Designing a minibinder for IQ motif and SEC7 domain-containing protein 2 from Notothenioidei

Target sequence: MDGFYEMENPMENPSKAAEYLQELNKIIETQQGLLEKQRVRIDELELHMTDLCTENVSLKEQHQRHLATCRIQPVNNSSSLGAIKENATMQEK

Starting binder: DELKKIRREVLKALQEMTKTERESKKATAELINFLEKEPLNDDEEKKVAKSIRKIRRLYRKNSRLFRRFLRLVRKFLKIADDDDDDD

A model of the two together, with the target as the first chain:
Amino acid sequence: MDGFYEMENPMENPSKAAEYLQELNKIIETQQGLLEKQRVRIDELELHMTDLCTENVSLKEQHQRHLATCRIQPVNNSSSLGAIKENATMQEK
Amino acid sequence: DELKKIRREVLKALQEMTKTERESKKATAELINFLEKEPLNDDEEKKVAKSIRKIRRLYRKNSRLFRRFLRLVRKFLKIADDDDDDD
Repeated sequence: MDGFYEMENPMENPSKAAEYLQELNKIIETQQGLLEKQRVRIDELELHMTDLCTENVSLKEQHQRHLATCRIQPVNNSSSLGAIKENATMQEK
Repeated sequence: DELKKIRREVLKALQEMTKTERESKKATAELINFLEKEPLNDDEEKKVAKSIRKIRRLYRKNSRLFRRFLRLVRKFLKIADDDDDDD
């Protein structure tokens, strides 16, 4: 694209006008390709974000369901290190 | 005259497209780099959503600029063609 700015005034020279038109056509083709790539990229990023959000929600639901079944102990806070050795798959402790 | 005016408008539209493309490219690169540092917490998910919206707005802006650029180029070619026909 920098070549477009460095072109001299093409209207005073016919051979320069032809170069100007060639540069404009090149810019148009490049920009169309860039916009298509951007569209595809945005769609991919949105899909990736949707997948991440879905996974996060699923993990949160799984955790909440586990907590609901394992309500043995809001077990002492002072022994949070000794907290539940009973695994996440156990229901109630 | 008219051709010089249209040429200036074409250059201006091209400058705006280039600036918007740089902003979009930068925002996209930052988002990709951020996503590679997974996992994402709730705050990071919010930032990702905002970044996608920003990138989509830049894409729509760039599409509008490109349509304007095409219109200006079409005007330029029509005027240049009329001048050639007079000879």

All structures and binding changes here come from a computational model judging predicted interfaces, not from measurement.

1. Would changing the binder's glutamate 21 to tyrosine, serine 24 to threonine, arginine 56 to threonine and phenylalanine 69 to valine be predicted to help or hurt the interaction? Hurt. Positions 21 and 24 lie in the first helix, 56 and 69 in the second. Neither design docks reliably, so contacts cannot explain the drop. The starting binder remains the reference, the best design so far, on which each mutant is built.

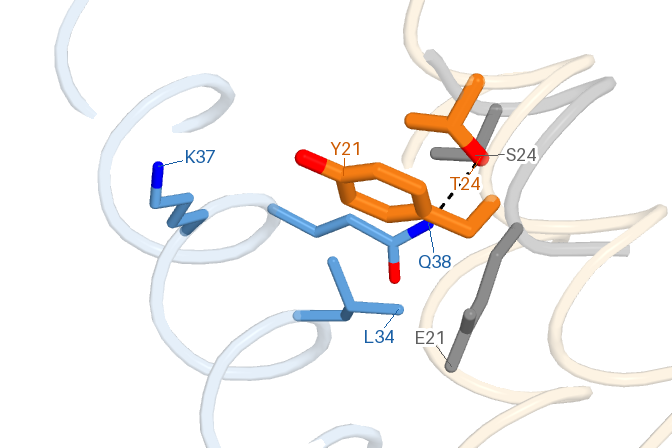
Glutamate 21 to tyrosine and serine 24 to threonine near target Leu34, Lys37 and Gln38, with the old binder overlaid on the new pose (old side chains gray, new orange, target residues blue). Here and below, any dashes link polar atoms that lie close in one sampled model; the discussion ignores those that don't recur across predictions.

2. Relative to the reference, would glutamate 21 to arginine and serine 63 to arginine be expected to raise or lower binding? Raise it, most likely. A credible pose appears, in which Arg21 hydrogen-bonds to target Gln31 and lies against target Leu34, while Arg63 grazes target Leu35. Arginine's long stem and polar tip may suit this mixed surface, though neither replacement is tested alone. Both are carried forward.

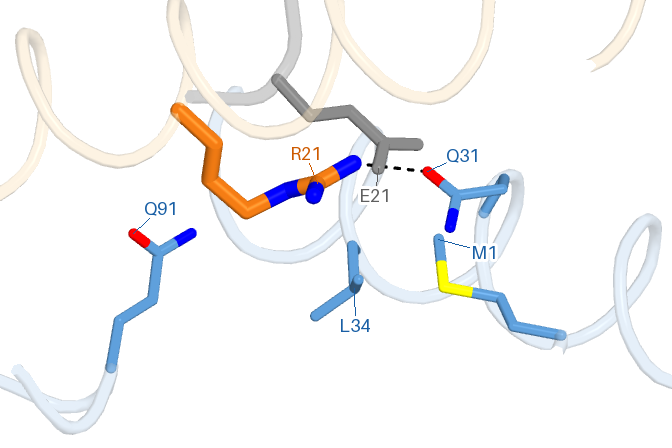
Glutamate 21 to arginine, with target Gln31 and Leu34.

3. Does predicted affinity improve with leucine 3 to methionine, leucine 35 to aspartate, glutamate 38 to lysine and phenylalanine 66 to methionine? No, it drops, and the placement becomes uncertain. In the reference, binder Leu35 meets target His48, and Phe66 covers target Gln31, Gln32 and Leu35; the other two positions contribute little contact. Charging one nonpolar contact and removing the ring from another may be the cost.

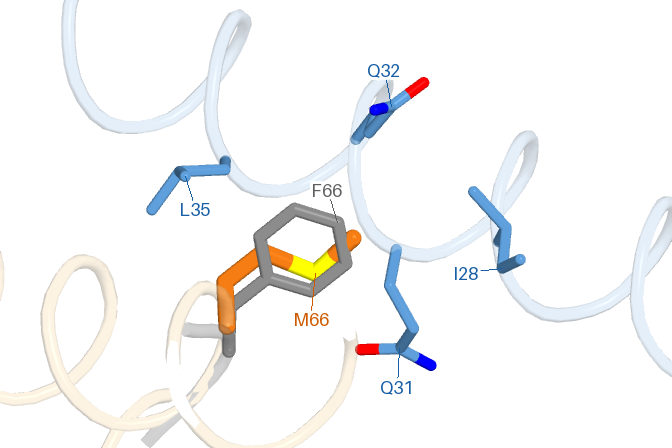
Phenylalanine 66 to methionine, with target Ile28, Gln31, Gln32 and Leu35.

4. Will the target be bound less tightly after leucine 31 to alanine, leucine 40 to serine, glutamate 45 to serine and alanine 80 to tryptophan? Yes, far less tightly in the model, which finds no dependable pose. Binder Leu31 had touched target Leu45, Leu40's backbone and Glu45 had hydrogen-bonded to target Asn56, and Ala80 had met target Met11. Smaller side chains may leave gaps, while tryptophan may crowd its site.

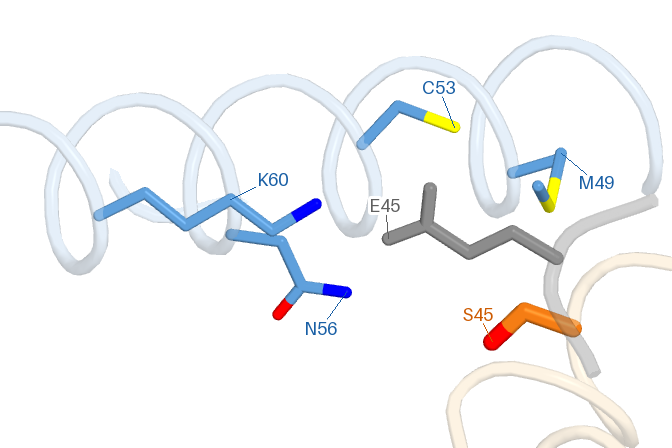
Glutamate 45 to serine, overlaid on the earlier pose, with target Met49, Cys53, Asn56 and Lys60.

5. What is the expected effect of serine 24 to isoleucine, glutamate 38 to phenylalanine, glutamate 45 to methionine and isoleucine 52 to valine? They are expected to enhance binding greatly. In the loop between the binder's helices, Glu38 made no lasting contact, whereas Phe38 nestles among target Leu52, Glu55, Asn56, Leu59 and Ser78. Met45 lies against target Cys53 and Asn56, and Val52 keeps target Met49. Hydrogen bonds from binder positions 21, 24 and 45 disappear, so added nonpolar burial probably outweighs them, although no single replacement can be credited. This mutant becomes the reference.

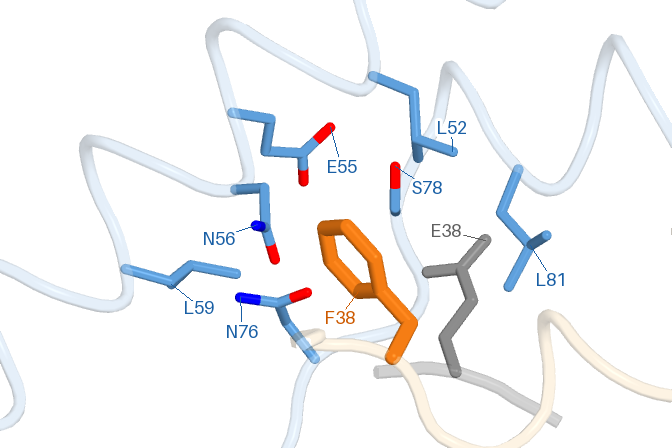
Glutamate 38 to phenylalanine, with target Leu52, Glu55, Asn56, Leu59 and Ser78.

6. Would valine 10 to leucine, leucine 11 to proline, arginine 21 to glutamine and tyrosine 59 to phenylalanine help or hurt the modelled interaction? Hurt, badly. Gln21 hydrogen-bonds to target Gln31, and Phe59 keeps tyrosine's neighbors. However, binder positions 10 and 11 leave target Phe4, and Arg7 loses its hydrogen bonds to the backbone of target Phe4 and Tyr5. Proline, which cannot donate a helical hydrogen bond, plausibly distorts this stretch of the first helix.

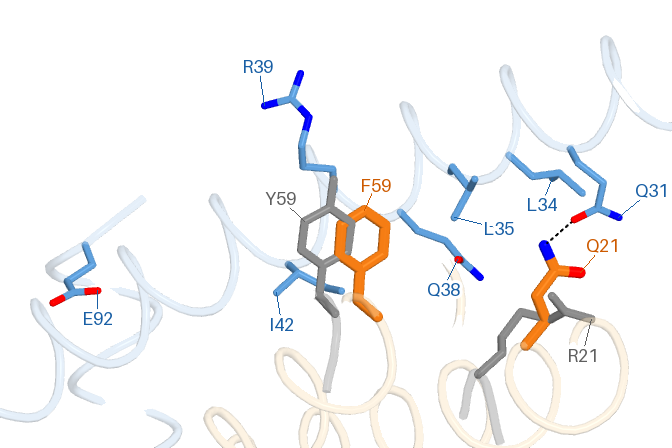
Tyrosine 59 to phenylalanine and arginine 21 to glutamine, with target Gln31, Leu34, Leu35, Gln38, Arg39 and Ile42.

7. Would leucine 14 to glycine and tyrosine 59 to arginine be expected to raise or lower binding? Lower it sharply, most likely, and the docking is no longer trustworthy. Binder Leu14 had touched target Tyr5, Ile27 and Gln31, while Tyr59 lay across target Leu35, Gln38, Arg39 and Ile42. Glycine removes a side chain and tends to loosen helices, and arginine may be repelled by target Arg39.

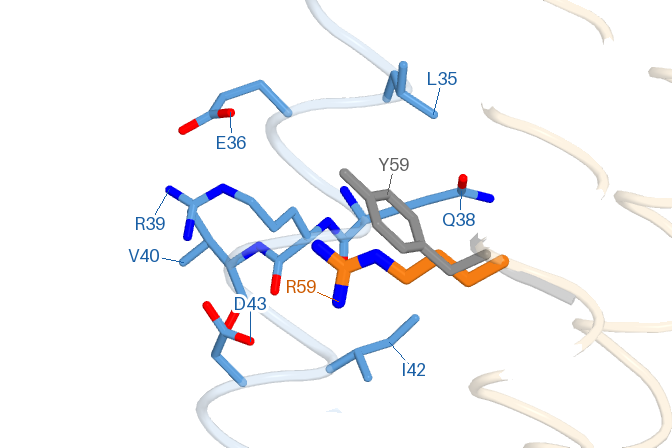
Tyrosine 59 to arginine, overlaid on the earlier pose, with target Leu35, Gln38, Arg39 and Ile42.

8. Is affinity predicted to improve with arginine 21 to aspartate, isoleucine 24 to alanine, arginine 56 to isoleucine and tyrosine 59 to isoleucine? No, it falls steeply, with no convincing pose. Binder Arg56 had rested on target Ile42 and formed salt bridges with target Asp43 and Glu46, which isoleucine cannot do. Losing Tyr59's ring and shortening residues 21 and 24, beside target Leu34 and Gln38, may add to the damage.

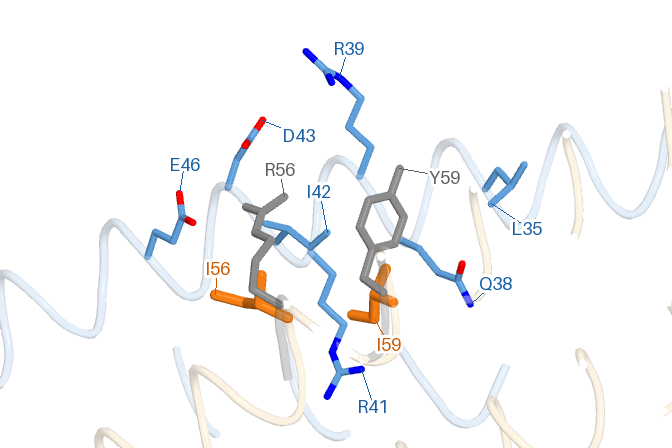
Tyrosine 59 to isoleucine and arginine 56 to isoleucine, with target Arg39, Ile42, Asp43 and Glu46.

9. Will the target be held less tightly after lysine 25 to glutamine, phenylalanine 38 to glutamine, proline 39 to methionine and leucine 40 to serine? Yes, much less tightly by prediction, and the binder shifts. Its residue 25 leaves target Gln91, and Gln38 holds none of phenylalanine's partners. Residue 39 moves from target Leu59 to Leu52, and Ser40 only brushes target Asn56. The loop seems to have lost its anchor.

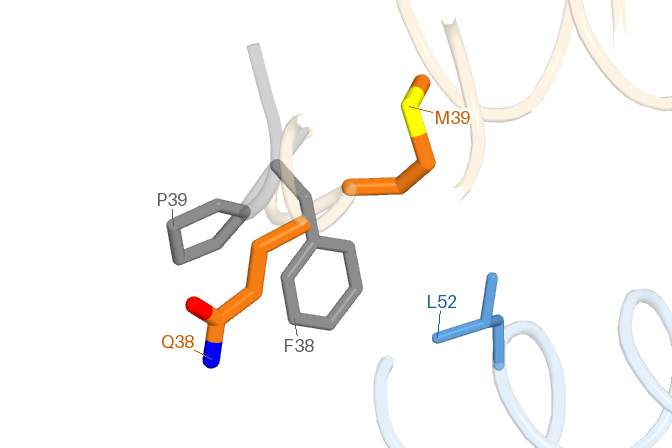
Phenylalanine 38 to glutamine and proline 39 to methionine near target Leu52, with the old binder overlaid on the new pose.

10. What should valine 48 to isoleucine and phenylalanine 76 to tyrosine do to binding? They are expected to diminish it. Both lie in the second helix. Ile48 keeps target Met49, but Tyr76 abandons target Phe4 and Met7 for Tyr20, and binder Arg7 loses its hydrogen bond to target Phe4 and its contact with Met7. The added hydroxyl may fit poorly in this nonpolar cluster.

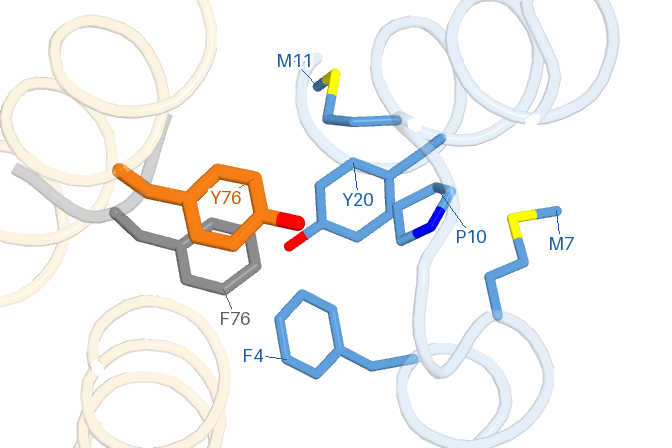
Phenylalanine 76 to tyrosine, with target Phe4, Met7 and Tyr20.

11. Would leucine 11 to isoleucine, methionine 17 to asparagine, lysine 25 to isoleucine and leucine 40 to valine be predicted to help or hurt? Hurt, considerably. Binder Ile11 keeps target Phe4 but loses Tyr5, Asn17 only skims target Gln31, Ile25 leaves target Gln91, and Val40 lacks the backbone hydrogen bond to target Asn56. Binder Phe38 and Phe76 also lose contacts, suggesting that small misfits accumulate along the interface.

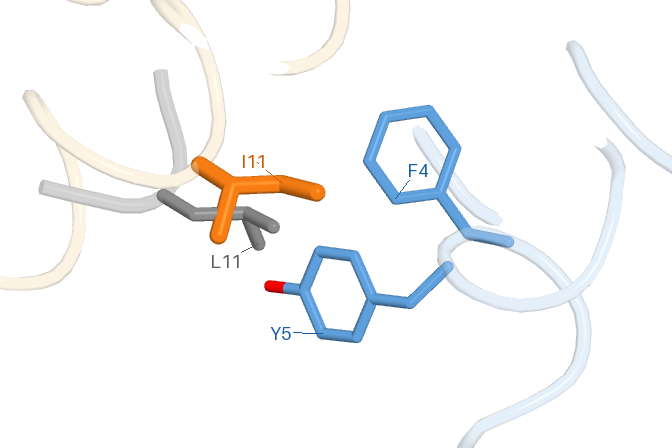
Leucine 11 to isoleucine, with target Phe4 and Tyr5.

12. Relative to the reference, would leucine 11 to glutamate, phenylalanine 38 to tyrosine, methionine 45 to glutamate and arginine 56 to tyrosine raise or lower computed binding? Lower it greatly, most likely, leaving the pose unresolved. The glutamates bring charge to sites that had met target Phe4, Tyr5 and Cys53, and Tyr56 cannot form salt bridges. With so much changed, whether binder position 38 tolerates a hydroxyl remains open.

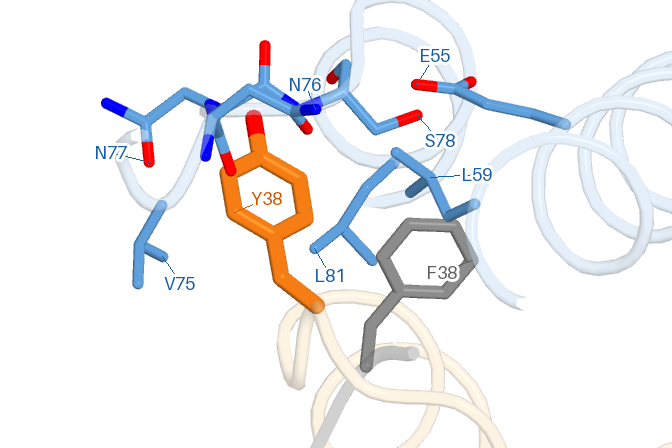
Phenylalanine 38 to tyrosine, overlaid on the earlier pose, with target Glu55, Leu59, Ser78 and Leu81.

13. Does modelled affinity improve with arginine 7 to asparagine, isoleucine 55 to phenylalanine, phenylalanine 69 to tyrosine and leucine 77 to methionine? No, it drops heavily, and no reliable placement emerges. Asparagine is probably too short to reproduce Arg7's hydrogen bonds to the target backbone. The other replacements may disturb the second helix's nonpolar fit, with residue 55 facing target Ile42 and Leu45, residue 69 target Ile27 and Ile28, and residue 77 target Leu21.

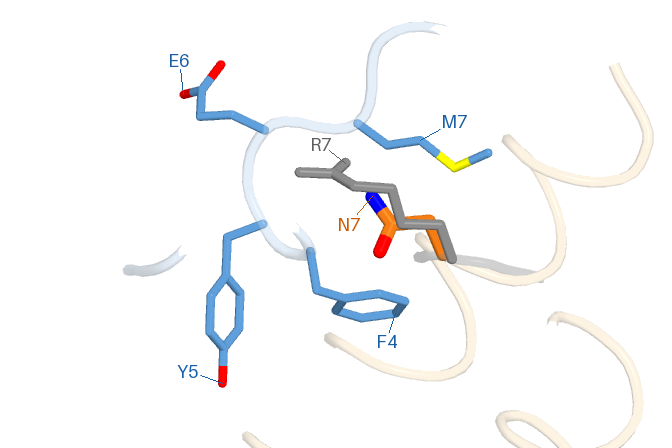
Arginine 7 to asparagine, overlaid on the earlier pose, with target Phe4, Tyr5, Glu6 and Met7.

14. Will the target be bound less tightly after arginine 56 to methionine and tyrosine 59 to phenylalanine? Yes, far less tightly in the prediction, and the docking turns uncertain. Methionine resembles arginine's stem but lacks the charge that pairs with target Asp43 and Glu46. Since Phe59 kept its contacts in mutant 6, the missing charge is the likelier cause, though the hydroxyl may matter too.

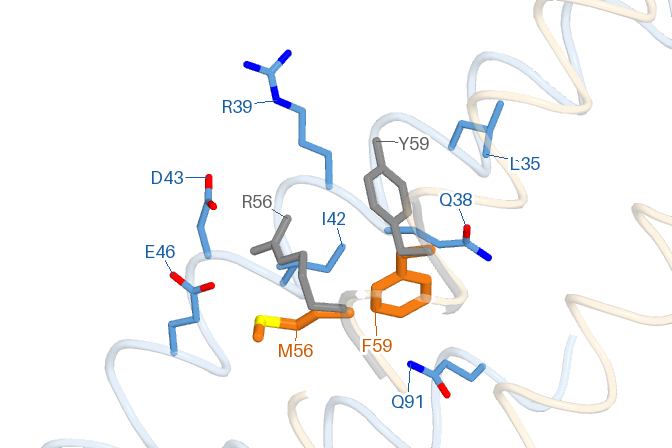
Tyrosine 59 to phenylalanine and arginine 56 to methionine, with target Arg39, Ile42, Asp43 and Glu46.

15. What effect is expected from leucine 3 to glycine, arginine 21 to methionine, leucine 40 to tyrosine and arginine 56 to threonine? They are expected to diminish binding markedly. The binder repositions, with Met21 against target Leu34 and Gln38 and Tyr40 against target Leu52. These contacts apparently cannot repay the losses: Gly3 leaves target Met7, Arg7's hold weakens, the loop's hydrogen bond to target Asn56 goes, and Thr56 forms no salt bridges.

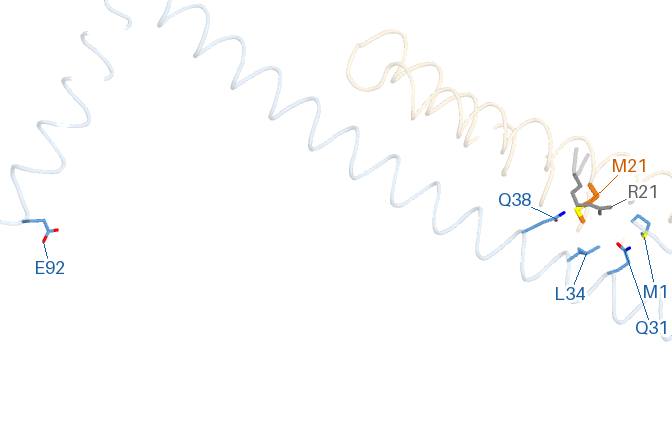
Arginine 21 to methionine, with target Gln31, Leu34 and Gln38.

16. Would lysine 25 to isoleucine, leucine 31 to tyrosine, glutamate 36 to lysine and leucine 77 to methionine help or hurt the predicted interaction? Hurt. Binder Tyr31 gains hydrogen bonds to target His48 and the backbone of target Leu45 but loses target Met49, while Met77 keeps target Leu21. Ile25 leaves target Gln91, and reversing the charge at 36 breaks a salt bridge with target Lys85. The losses seem to outweigh the new bonds.

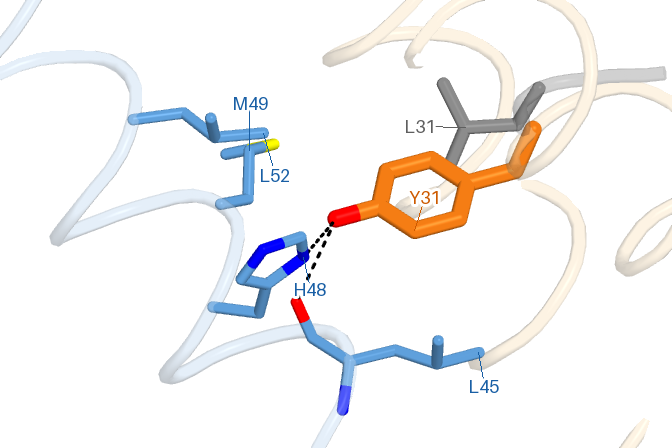
Leucine 31 to tyrosine, with target Leu45, His48, Met49 and Leu52.

17. Would arginine 21 to phenylalanine and phenylalanine 76 to glutamate be expected to raise or lower binding? Lower it substantially, most likely. Binder Phe21 touches target Leu34 and Gln38, but Glu76 leaves target Phe4 and Met7 to hydrogen-bond with Tyr20, and binder Arg7 loses its bonds to the target backbone. As in mutant 10, added polarity at 76 appears to unsettle this end of the interface.

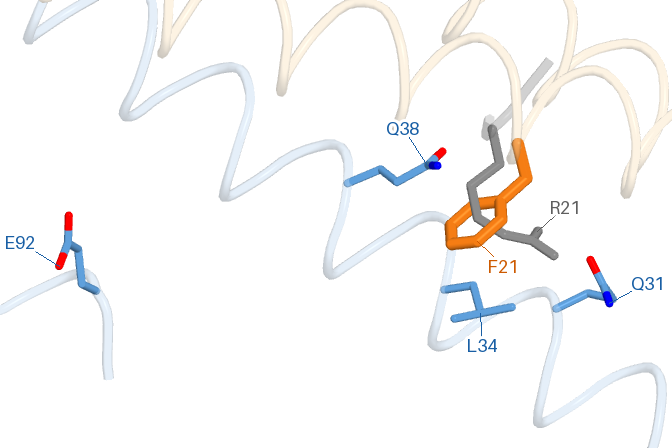
Arginine 21 to phenylalanine, with target Gln31, Leu34 and Gln38.

18. Is affinity predicted to improve with aspartate 1 to glycine, lysine 4 to serine, threonine 18 to alanine and aspartate 83 to leucine? Yes, it improves. None of these positions makes lasting target contact before or after, so the effect seems indirect. Binder Leu77 and Ala80 now reach target Tyr20, and Ala80 also meets target Ala17. Alanine and leucine favor helices and may steady the binder, but the contacts do not establish a cause. All four replacements are kept.

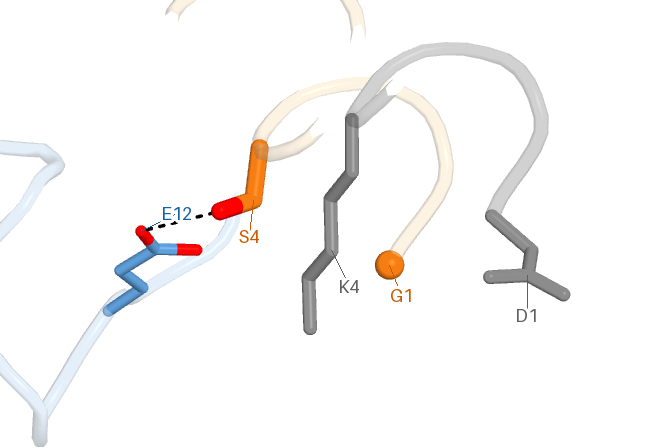
Lysine 4 to serine and aspartate 1 to glycine, with target Glu12.

The best design is mutant 18, which includes the replacements from mutants 2 and 5. It has a confidently modelled interface and is predicted to bind far better than the starting binder.

Final binder: GELSKIRREVLKALQEMAKTRREIKKATAELINFLEKFPLNDDEMKKVAKSVRKIRRLYRKNRRLFRRFLRLVRKFLKIADDLDDDD

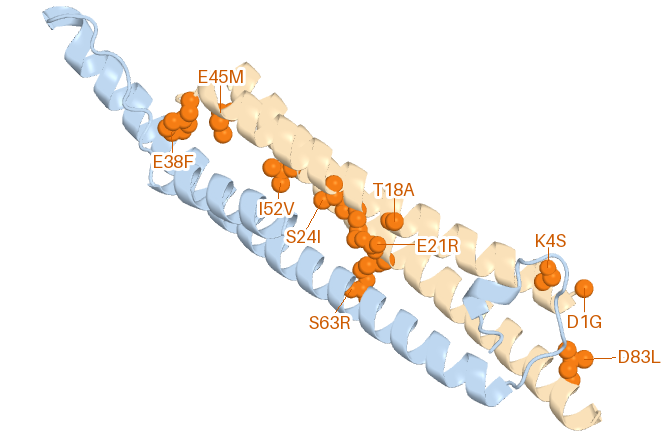
The final complex, with the target pale blue, the binder pale orange and side chains that differ from the start as orange spheres.

For this target, the predictions favor a long, mostly nonpolar interface secured by a few polar contacts. At one end, binder Arg7 bonds to the backbone of target Phe4 and Tyr5, whose rings are met by Leu11, while Phe76 covers target Phe4, Met7, Tyr20 and Leu24. In the middle, the favored binder residues are Leu14 and Met17 beside target Gln31, Arg21 bonding to it, and aromatic Tyr59, Phe66 and Phe69 along the target helix from Ile27 to Ile42. Positively charged Arg56 pairs with target Asp43 and Glu46. At the loop end, Phe38 sits between target Leu52 and Leu59, Leu40's backbone bonds to target Asn56, and Met45 covers target Cys53.

Because replacements come in groups, each preference is an inference. The predictions argue against removing the charge at binder position 56, adding polarity at 76, losing the rings at 38 or 59, putting proline or glycine at helical contact sites, and trading established contacts for a new hydrogen bond.